# Mutating a helical minibinder against the NADH dehydrogenase 24 kDa subunit

The starting design was a 72-residue, three-helix minibinder that had no well-defined position on its target, the bacterial NADH dehydrogenase (ubiquinone) 24 kDa subunit. Every structure and every statement about binding here came from prediction, not measurement.

Target sequence: MNCENNYKKNMFSELDTFISELETKDGELISVLHKAQDMFGYLPVEVQEFIGEKMGIPISEIYGVITFYSFFTTTPKGEHPISVCMGTACYVNGSETILNELTRELGVKVGETTNDGKFSIDVLRCIGACGMAPIIKIGNKTYGRVEAEQVKHILKEYE

Starting binder: GSRRRRLRREIFKLFFKIYKMLREDGNEEMLREFRDYMNEAARKGYSPEEILKGLKEFLEKVEEMRREKRRQ

The two are predicted to dock like this:
Amino acid sequence: MNCENNYKKNMFSELDTFISELETKDGELISVLHKAQDMFGYLPVEVQEFIGEKMGIPISEIYGVITFYSFFTTTPKGEHPISVCMGTACYVNGSETILNELTRELGVKVGETTNDGKFSIDVLRCIGACGMAPIIKIGNKTYGRVEAEQVKHILKEYE
Amino acid sequence: GSRRRRLRREIFKLFFKIYKMLREDGNEEMLREFRDYMNEAARKGYSPEEILKGLKEFLEKVEEMRREKRRQ
Repeated sequence: MNCENNYKKNMFSELDTFISELETKDGELISVLHKAQDMFGYLPVEVQEFIGEKMGIPISEIYGVITFYSFFTTTPKGEHPISVCMGTACYVNGSETILNELTRELGVKVGETTNDGKFSIDVLRCIGACGMAPIIKIGNKTYGRVEAEQVKHILKEYE
Repeated sequence: GSRRRRLRREIFKLFFKIYKMLREDGNEEMLREFRDYMNEAARKGYSPEEILKGLKEFLEKVEEMRREKRRQ
């Protein structure tokens, strides 16, 4: 018995329901891709094929949109996903410097996952705690007032 | 909320509309410009309102360009 196969069936069923409940499929590709990425964590070929069949859209068009917009990814999230807050308050307080340090330390860009699968980097909107800027989130843990010098030490917590 | 969800849906529909218009026109220069804008907005965490405003400006630009092409 393979629990992984049951999870995939449940997620595809939920995605199918979401698509079926759309008033019209016209113009909704981006919405469906966002829903799928929220559910699966990324957009592998099997998910793209499913969406293409259900929406009547060639997979080449789906892949074109996915690669056009960097929010989407075809690589799985890391074991410890890192989200860098890039809201206005975080940006003016140096979140880009924190993001640059993360990409340097981990050797990956935004939207990518480290080769060992341990970390991935994405950006997020303000989480409502702008007084703590700059903010990063790793897994379920939030780090506020992050300085570039702290990045390496924070990452060591996950080794 | 429902307001933020409605804004996101409007953004997604407009994004796809602009993308398809530029692909139909074969306008590789504006496709590159549009891609750079959308990727920058995602990287910098633009608000839904900022993104929607930029998309409307892009749409006006594409529509004006289409009108100019029809005159020629």

Each mutant was made from the best binder so far, the parent, and compared with it.

## 1. K13->E/L31->H/F34->W

K13->E/L31->H/F34->W was predicted to be deleterious. It reversed a charge on helix 1 and changed two hydrophobic residues on helix 2. Neither parent nor mutant docked convincingly, so contacts could not explain the difference.

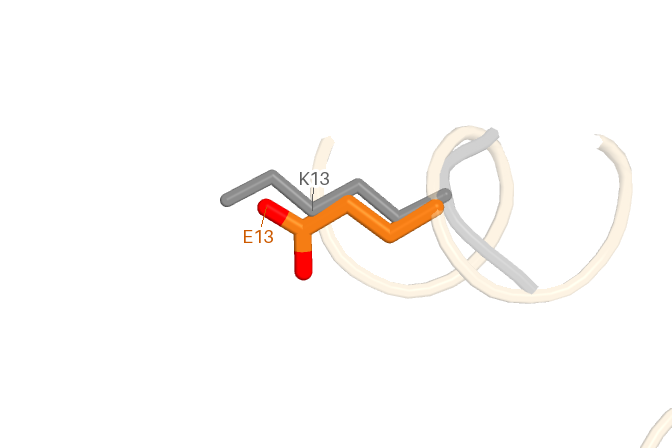
K13->E, with the parent overlaid on the mutant's pose, the old side chain gray and the new orange; target residues, blue in other close-ups, are too distant to appear. Each close-up shows one of several predicted models, with close polar atoms joined by dashes; the text counts only contacts that most of the models share.

## 2. N39->Y/S47->Q

The modelled interaction got weaker with N39->Y/S47->Q. An aromatic ring on helix 2 and a longer side chain in the following loop left the binder still unplaced, with no contacts to interpret.

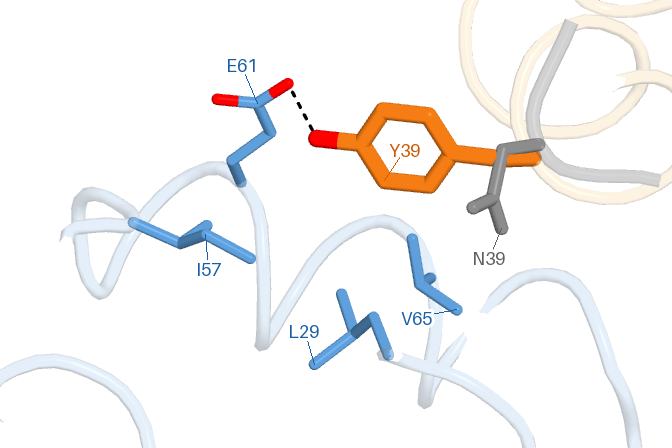
N39->Y near target L29, I57, E61 and V65, with the parent overlaid on the mutant's pose.

## 3. F34->Q/R35->K/P48->L

The F34->Q/R35->K/P48->L mutant, altered on helices 2 and 3, was predicted to bind worse. Its placement was again too uncertain to suggest why.

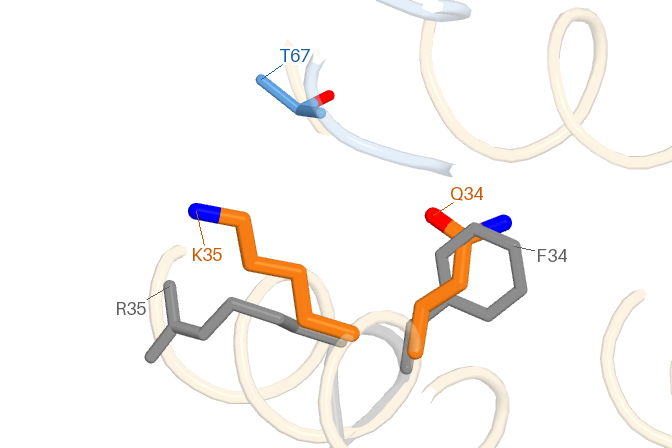
F34->Q/R35->K near target T67, with the parent overlaid on the mutant's pose.

## 4. K13->R/F16->W

K13->R/F16->W, both on helix 1, was predicted to boost binding greatly. The binder now settled into a definite pose. Its R13 lay against target E28 and formed a salt bridge, while W16 covered target G27, L29, I30, E61 and V65.

The larger ring plausibly anchored the helix on this mostly nonpolar patch, with the charge pair securing its edge, although neither mutation was tested alone. This mutant became the parent.

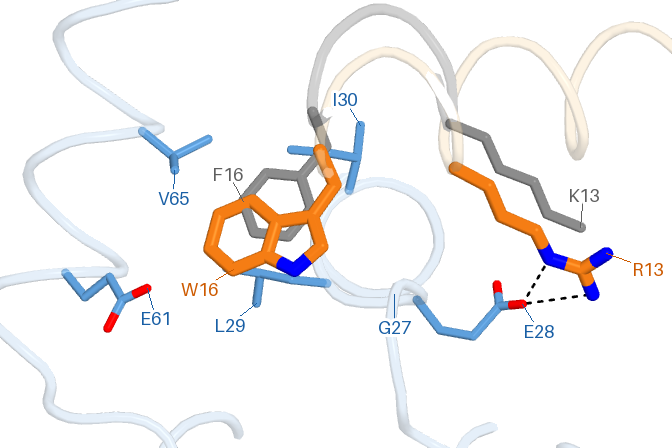
K13->R/F16->W with target G27, E28, L29, I30, E61 and V65.

## 5. Y19->F/F34->H/R35->K

Y19->F/F34->H/R35->K was computed to be strongly unfavorable. In the parent, Y19 on helix 1 and F34 and R35 on helix 2 converged on target F68, with Y19 also reaching target V65. The mutant lost its defined pose. Disturbing three neighbors of one ring may have been too much for this parent, but no single mutation could be blamed.

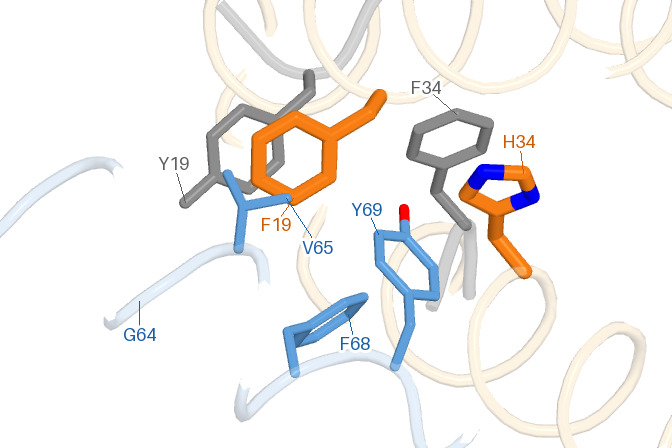
Y19->F/F34->H with target G64, V65, F68 and Y69.

## 6. F12->K/R35->Y

With F12->K/R35->Y, the modelled interaction got much weaker. Binder F12, on helix 1, had rested on target I30, S31 and H34, and binder R35 on target F68. No reliable docking remained. Putting a charge against the target's isoleucine was a plausible cost, though the new tyrosine may have contributed.

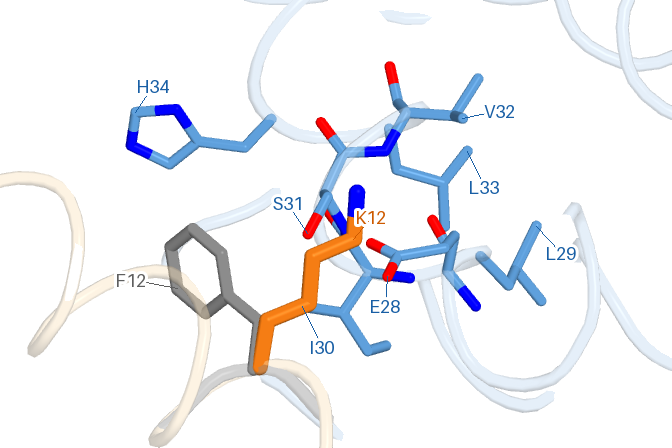
F12->K beside target residues E28 through H34, with the mutant overlaid on the parent's pose.

## 7. R8->M/W16->Y/K44->E

R8->M/W16->Y/K44->E was predicted to be beneficial. Binder Y16 kept the packing on target G27, L29, I30 and V65 and added a hydrogen bond to target E61. Tyrosine seemed well suited here, offering a ring to the nonpolar patch and a hydroxyl to the adjacent carboxylate.

Binder M8, on helix 1, made no lasting contact, and E44, on helix 2, only grazed target R125. That made Y16 the likeliest contributor, without proving it. All three were carried forward.

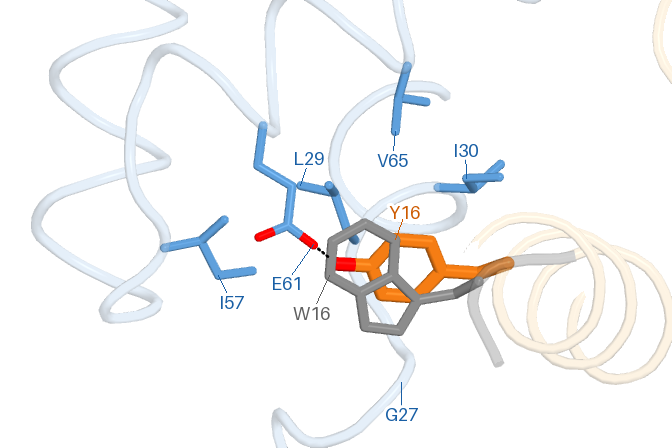
W16->Y with target G27, L29, I30, I57, E61 and V65.

## 8. Y16->I/F34->L/N39->S

Y16->I/F34->L/N39->S was predicted to diminish binding sharply. It removed the Y16 ring and hydroxyl, the F34 ring beside target F68, and the N39 amide that hydrogen-bonded to target S70. The binder could no longer be placed with confidence, perhaps because the smaller side chains fell short of their partners.

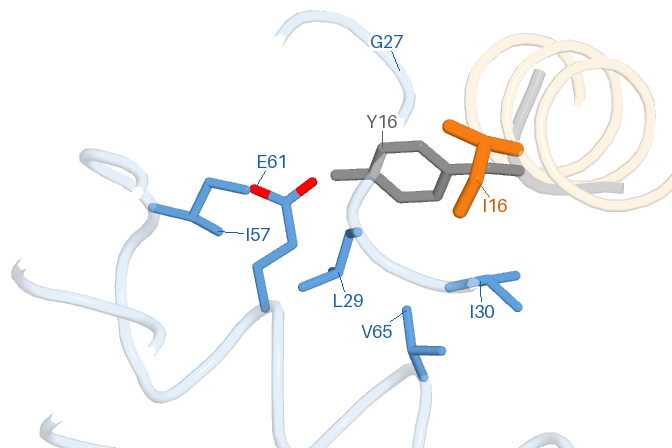
Y16->I near target G27, L29, I30, I57, E61 and V65, with the mutant overlaid on the parent's pose.

## 9. F15->E/R35->N/R43->N

The F15->E/R35->N/R43->N mutant was predicted to bind worse. On helix 1, F15 had touched target I30, F68 and Y69, whereas E15 kept only Y69, adding a backbone hydrogen bond to it. Binder N35 still met target F68, and position 43 stayed peripheral.

Elsewhere, binder Y19 and F34 gained contacts while M38 and N39 lost some. A carboxylate among hydrophobic residues was probably part of the penalty.

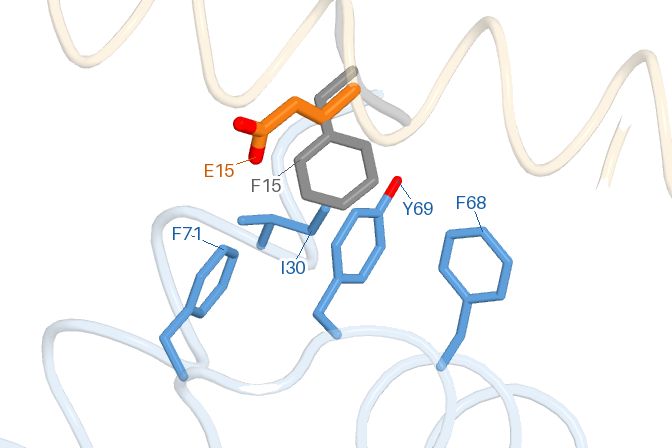
F15->E with target I30, F68, Y69 and F71.

## 10. F15->M/K20->R

The modelled interaction got stronger with F15->M/K20->R. Binder M15 retained target I30 and Y69, traded F68 for F71, and made a backbone hydrogen bond to Y69. Further along helix 1, R20 preserved the lysine's salt bridge to target E61.

Flexible methionine may have fitted among the aromatics better than a rigid ring, though the arginine could also have helped. Binder A42 lost contact with target Y69, but the mutant became the parent.

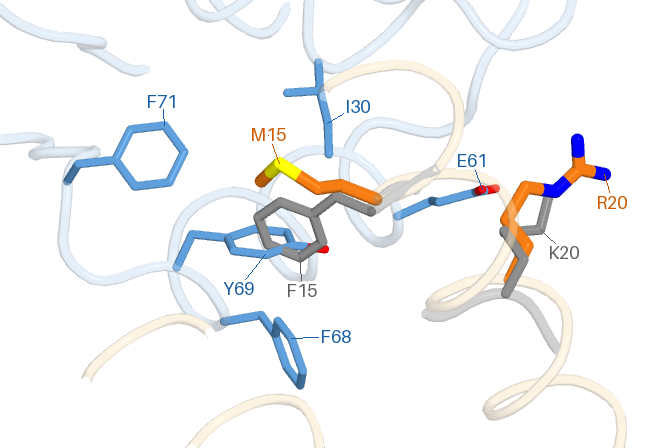
F15->M/K20->R with target I30, E61, F68, Y69 and F71.

## 11. Y16->S/R20->A/F34->L/M38->Y

Y16->S/R20->A/F34->L/M38->Y was predicted to be severely deleterious. It stripped helix 1 of the Y16 ring and of the hydrogen bond and salt bridge to target E61. It also changed helix 2 residues that had leaned on target F68 and Y69. The pose became indeterminate, plausibly from these combined losses.

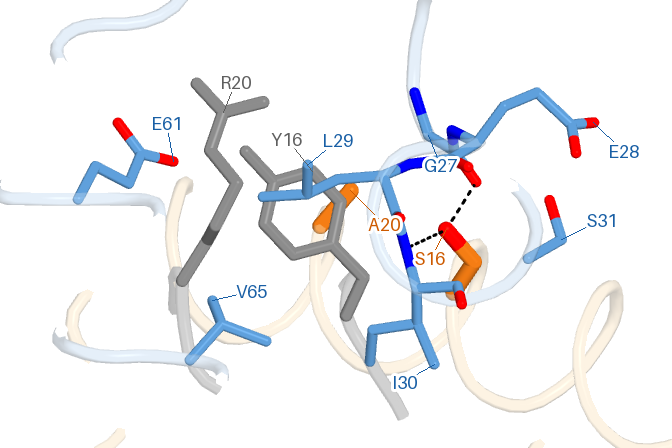
Y16->S/R20->A with target G27 through S31, E61 and V65.

## 12. M21->Y/F34->H/R35->K/N39->D

M21->Y/F34->H/R35->K/N39->D was computed to be favorable. Binder H34 stayed on target F68 and added packing and a hydrogen bond to target Y69. Binder K35 also stayed on F68, hydrogen-bonding to its backbone and to target S70. Binder D39 kept the bond to the S70 side chain but lost the one to its backbone.

On helix 1, Y21 made no stable contact, while Y19 gained a hydrogen bond to the target's G64 backbone. The richer polar network probably explained the gain, and all four mutations were kept. F34->H/R35->K had also appeared in mutant 5, with a different parent and partner mutation, so its value apparently depended on context.

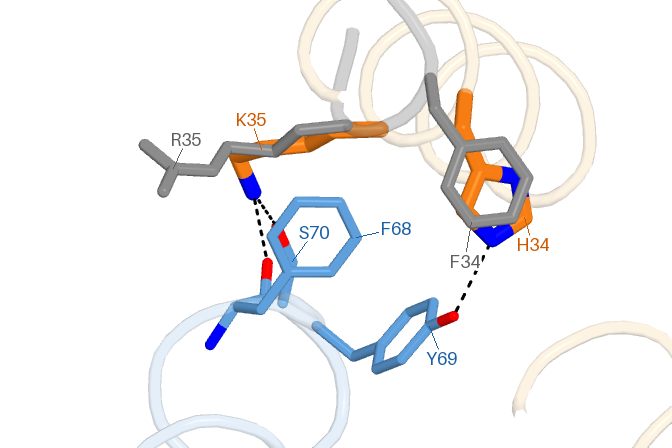
F34->H/R35->K with target F68, Y69 and S70.

## 13. R13->N/M15->S/R20->I/K35->M

R13->N/M15->S/R20->I/K35->M was predicted to diminish binding. Binder N13 replaced a salt bridge with hydrogen bonds to target E28 and S31, and S15 no longer reached target I30 or F71. The parent's R20 had paired with both target D26 and E61, whereas I20 merely brushed E61. Binder M35 still touched target F68 but lacked the lysine's hydrogen bonds. Any of these losses could have mattered.

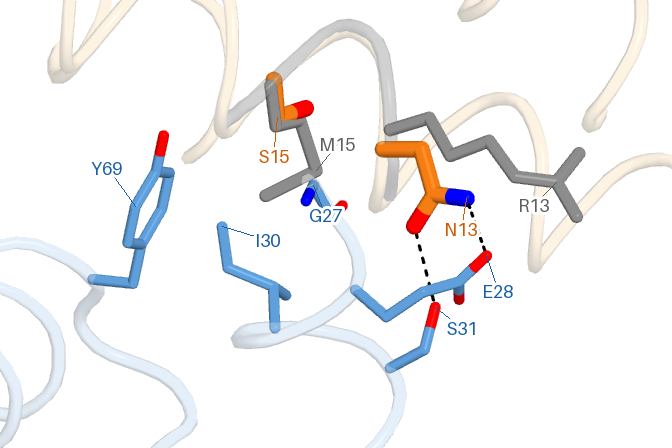
R13->N/M15->S near target G27, E28, I30, S31 and Y69, with the parent overlaid on the mutant's pose.

## 14. G1->S/R3->Y/E24->K/E60->A

G1->S/R3->Y/E24->K/E60->A was predicted to be neutral. These positions, at the N-terminus and on helices 1 and 3, made no persistent target contact before or after, which probably explained their tolerance. The parent was retained.

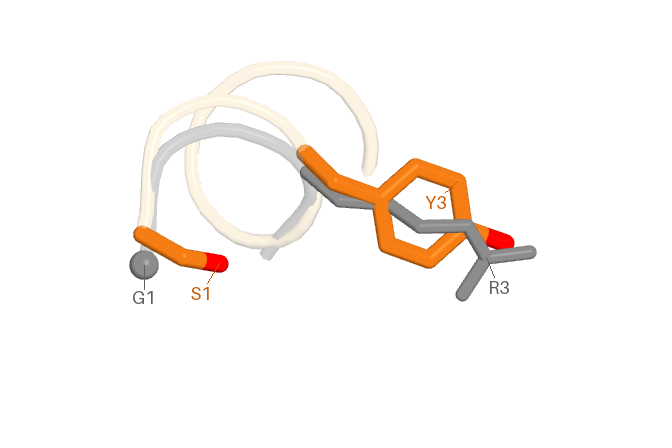
G1->S/R3->Y, with the parent overlaid on the mutant's pose and no target residue near enough to draw.

## 15. Y19->F/E24->A/Y46->A/G54->A

Predicted binding was essentially unchanged by Y19->F/E24->A/Y46->A/G54->A. Binder F19 remained against target V65 and F68 without the hydrogen bond to G64, and binder M38 slipped off target Y69. The alanines lay outside the interface. The Y19 hydroxyl thus seemed dispensable in this background, and the parent stayed as it was.

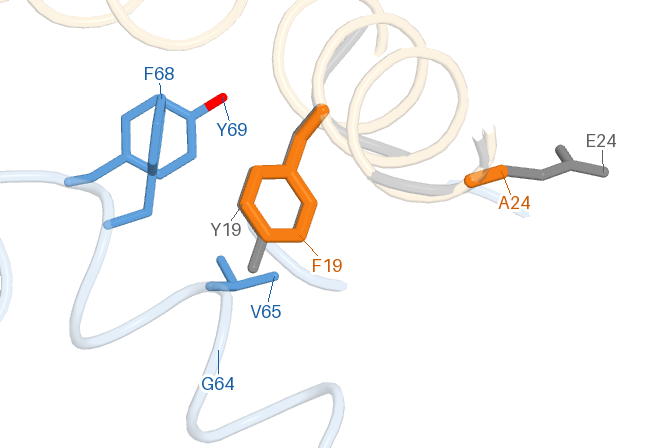
Y19->F/E24->A with target G64, V65, F68 and Y69, the parent overlaid on the mutant's pose.

## 16. F12->S/K35->D

F12->S/K35->D weakened the modelled interaction. Binder S12 touched target I30 and S31 but missed the target's H34. Binder D35 stayed against target F68 but lost the hydrogen bonds to its backbone and to S70, and binder M38 left target Y69. Less buried surface and the loss of a hydrogen-bond donor were both reasonable explanations.

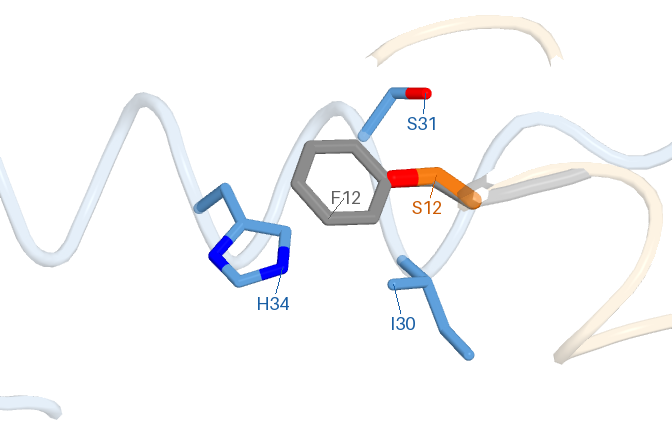
F12->S near target I30, S31 and H34, with the parent overlaid on the mutant's pose.

## 17. R9->Y/F12->Y/Y16->E/Y19->L

R9->Y/F12->Y/Y16->E/Y19->L, all on helix 1, was computed to be unfavorable. Binder E16 hydrogen-bonded to the backbone of target E28, L29 and I30, but gave up target V65 and E61. Binder Y9 reached target F18 and S31, and Y12 preserved the phenylalanine's contacts. Binder L19 added target Y69, while the bond to target G64 passed to binder R23.

With so many contacts gained, the result was not obvious from the structure. Replacing a ring with a carboxylate near the target's acidic residues may have outweighed them.

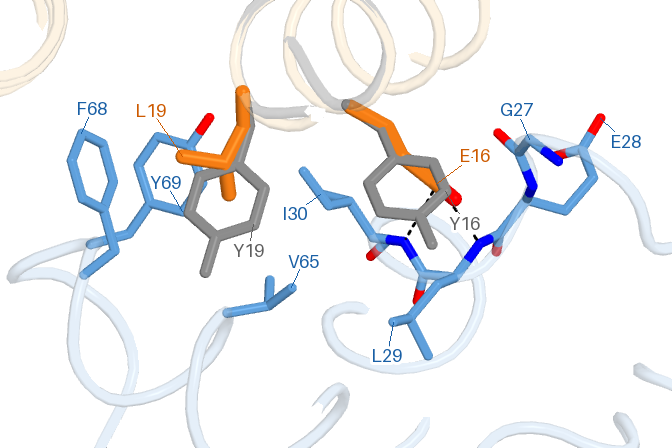
Y16->E/Y19->L near target G27 through I30, V65, F68 and Y69, with the parent overlaid on the mutant's pose.

## The final design and what the target favors

Mutant 12 was the best overall, with a confidently modelled interface and far better predicted binding than the start. It carried R8->M/K13->R/F15->M/F16->Y/K20->R/M21->Y/F34->H/R35->K/N39->D/K44->E.

Final binder: GSRRRRLMREIFRLMYKIYRYLREDGNEEMLREHKDYMDEAAREGYSPEEILKGLKEFLEKVEEMRREKRRQ

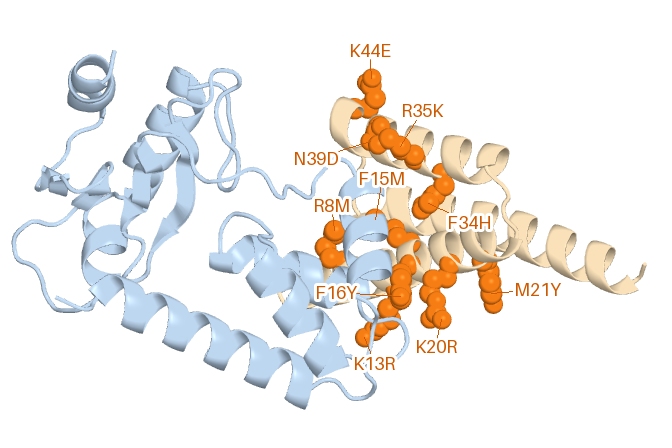
The final complex, with the target pale blue, the binder pale orange and side chains that differ from the start as orange spheres.

On binder helix 1, the predictions favored a hydrophobic face flanked by positive charges. That meant an aromatic at 12 against target I30 and H34, methionine at 15 reaching target Y69 and F71, tyrosine at 16 spanning target L29, I30, V65 and E61, and a ring at 19 against target V65 and F68. Arginines at 13 and 20 matched the target's acidic E28, D26 and E61.

On helix 2, they favored nonpolar L31 and M38 against target F68 and Y69, together with H34, K35 and D39 hydrogen-bonding along target F68 to S70, at least once helix 1 had its final contact residues.

They disfavored mutants that put charged or small residues at binder positions 12, 15 or 16, removed the flanking salt bridges, or placed methionine or aspartate at 35. Because mutations always came in groups, each of these preferences remains an inference.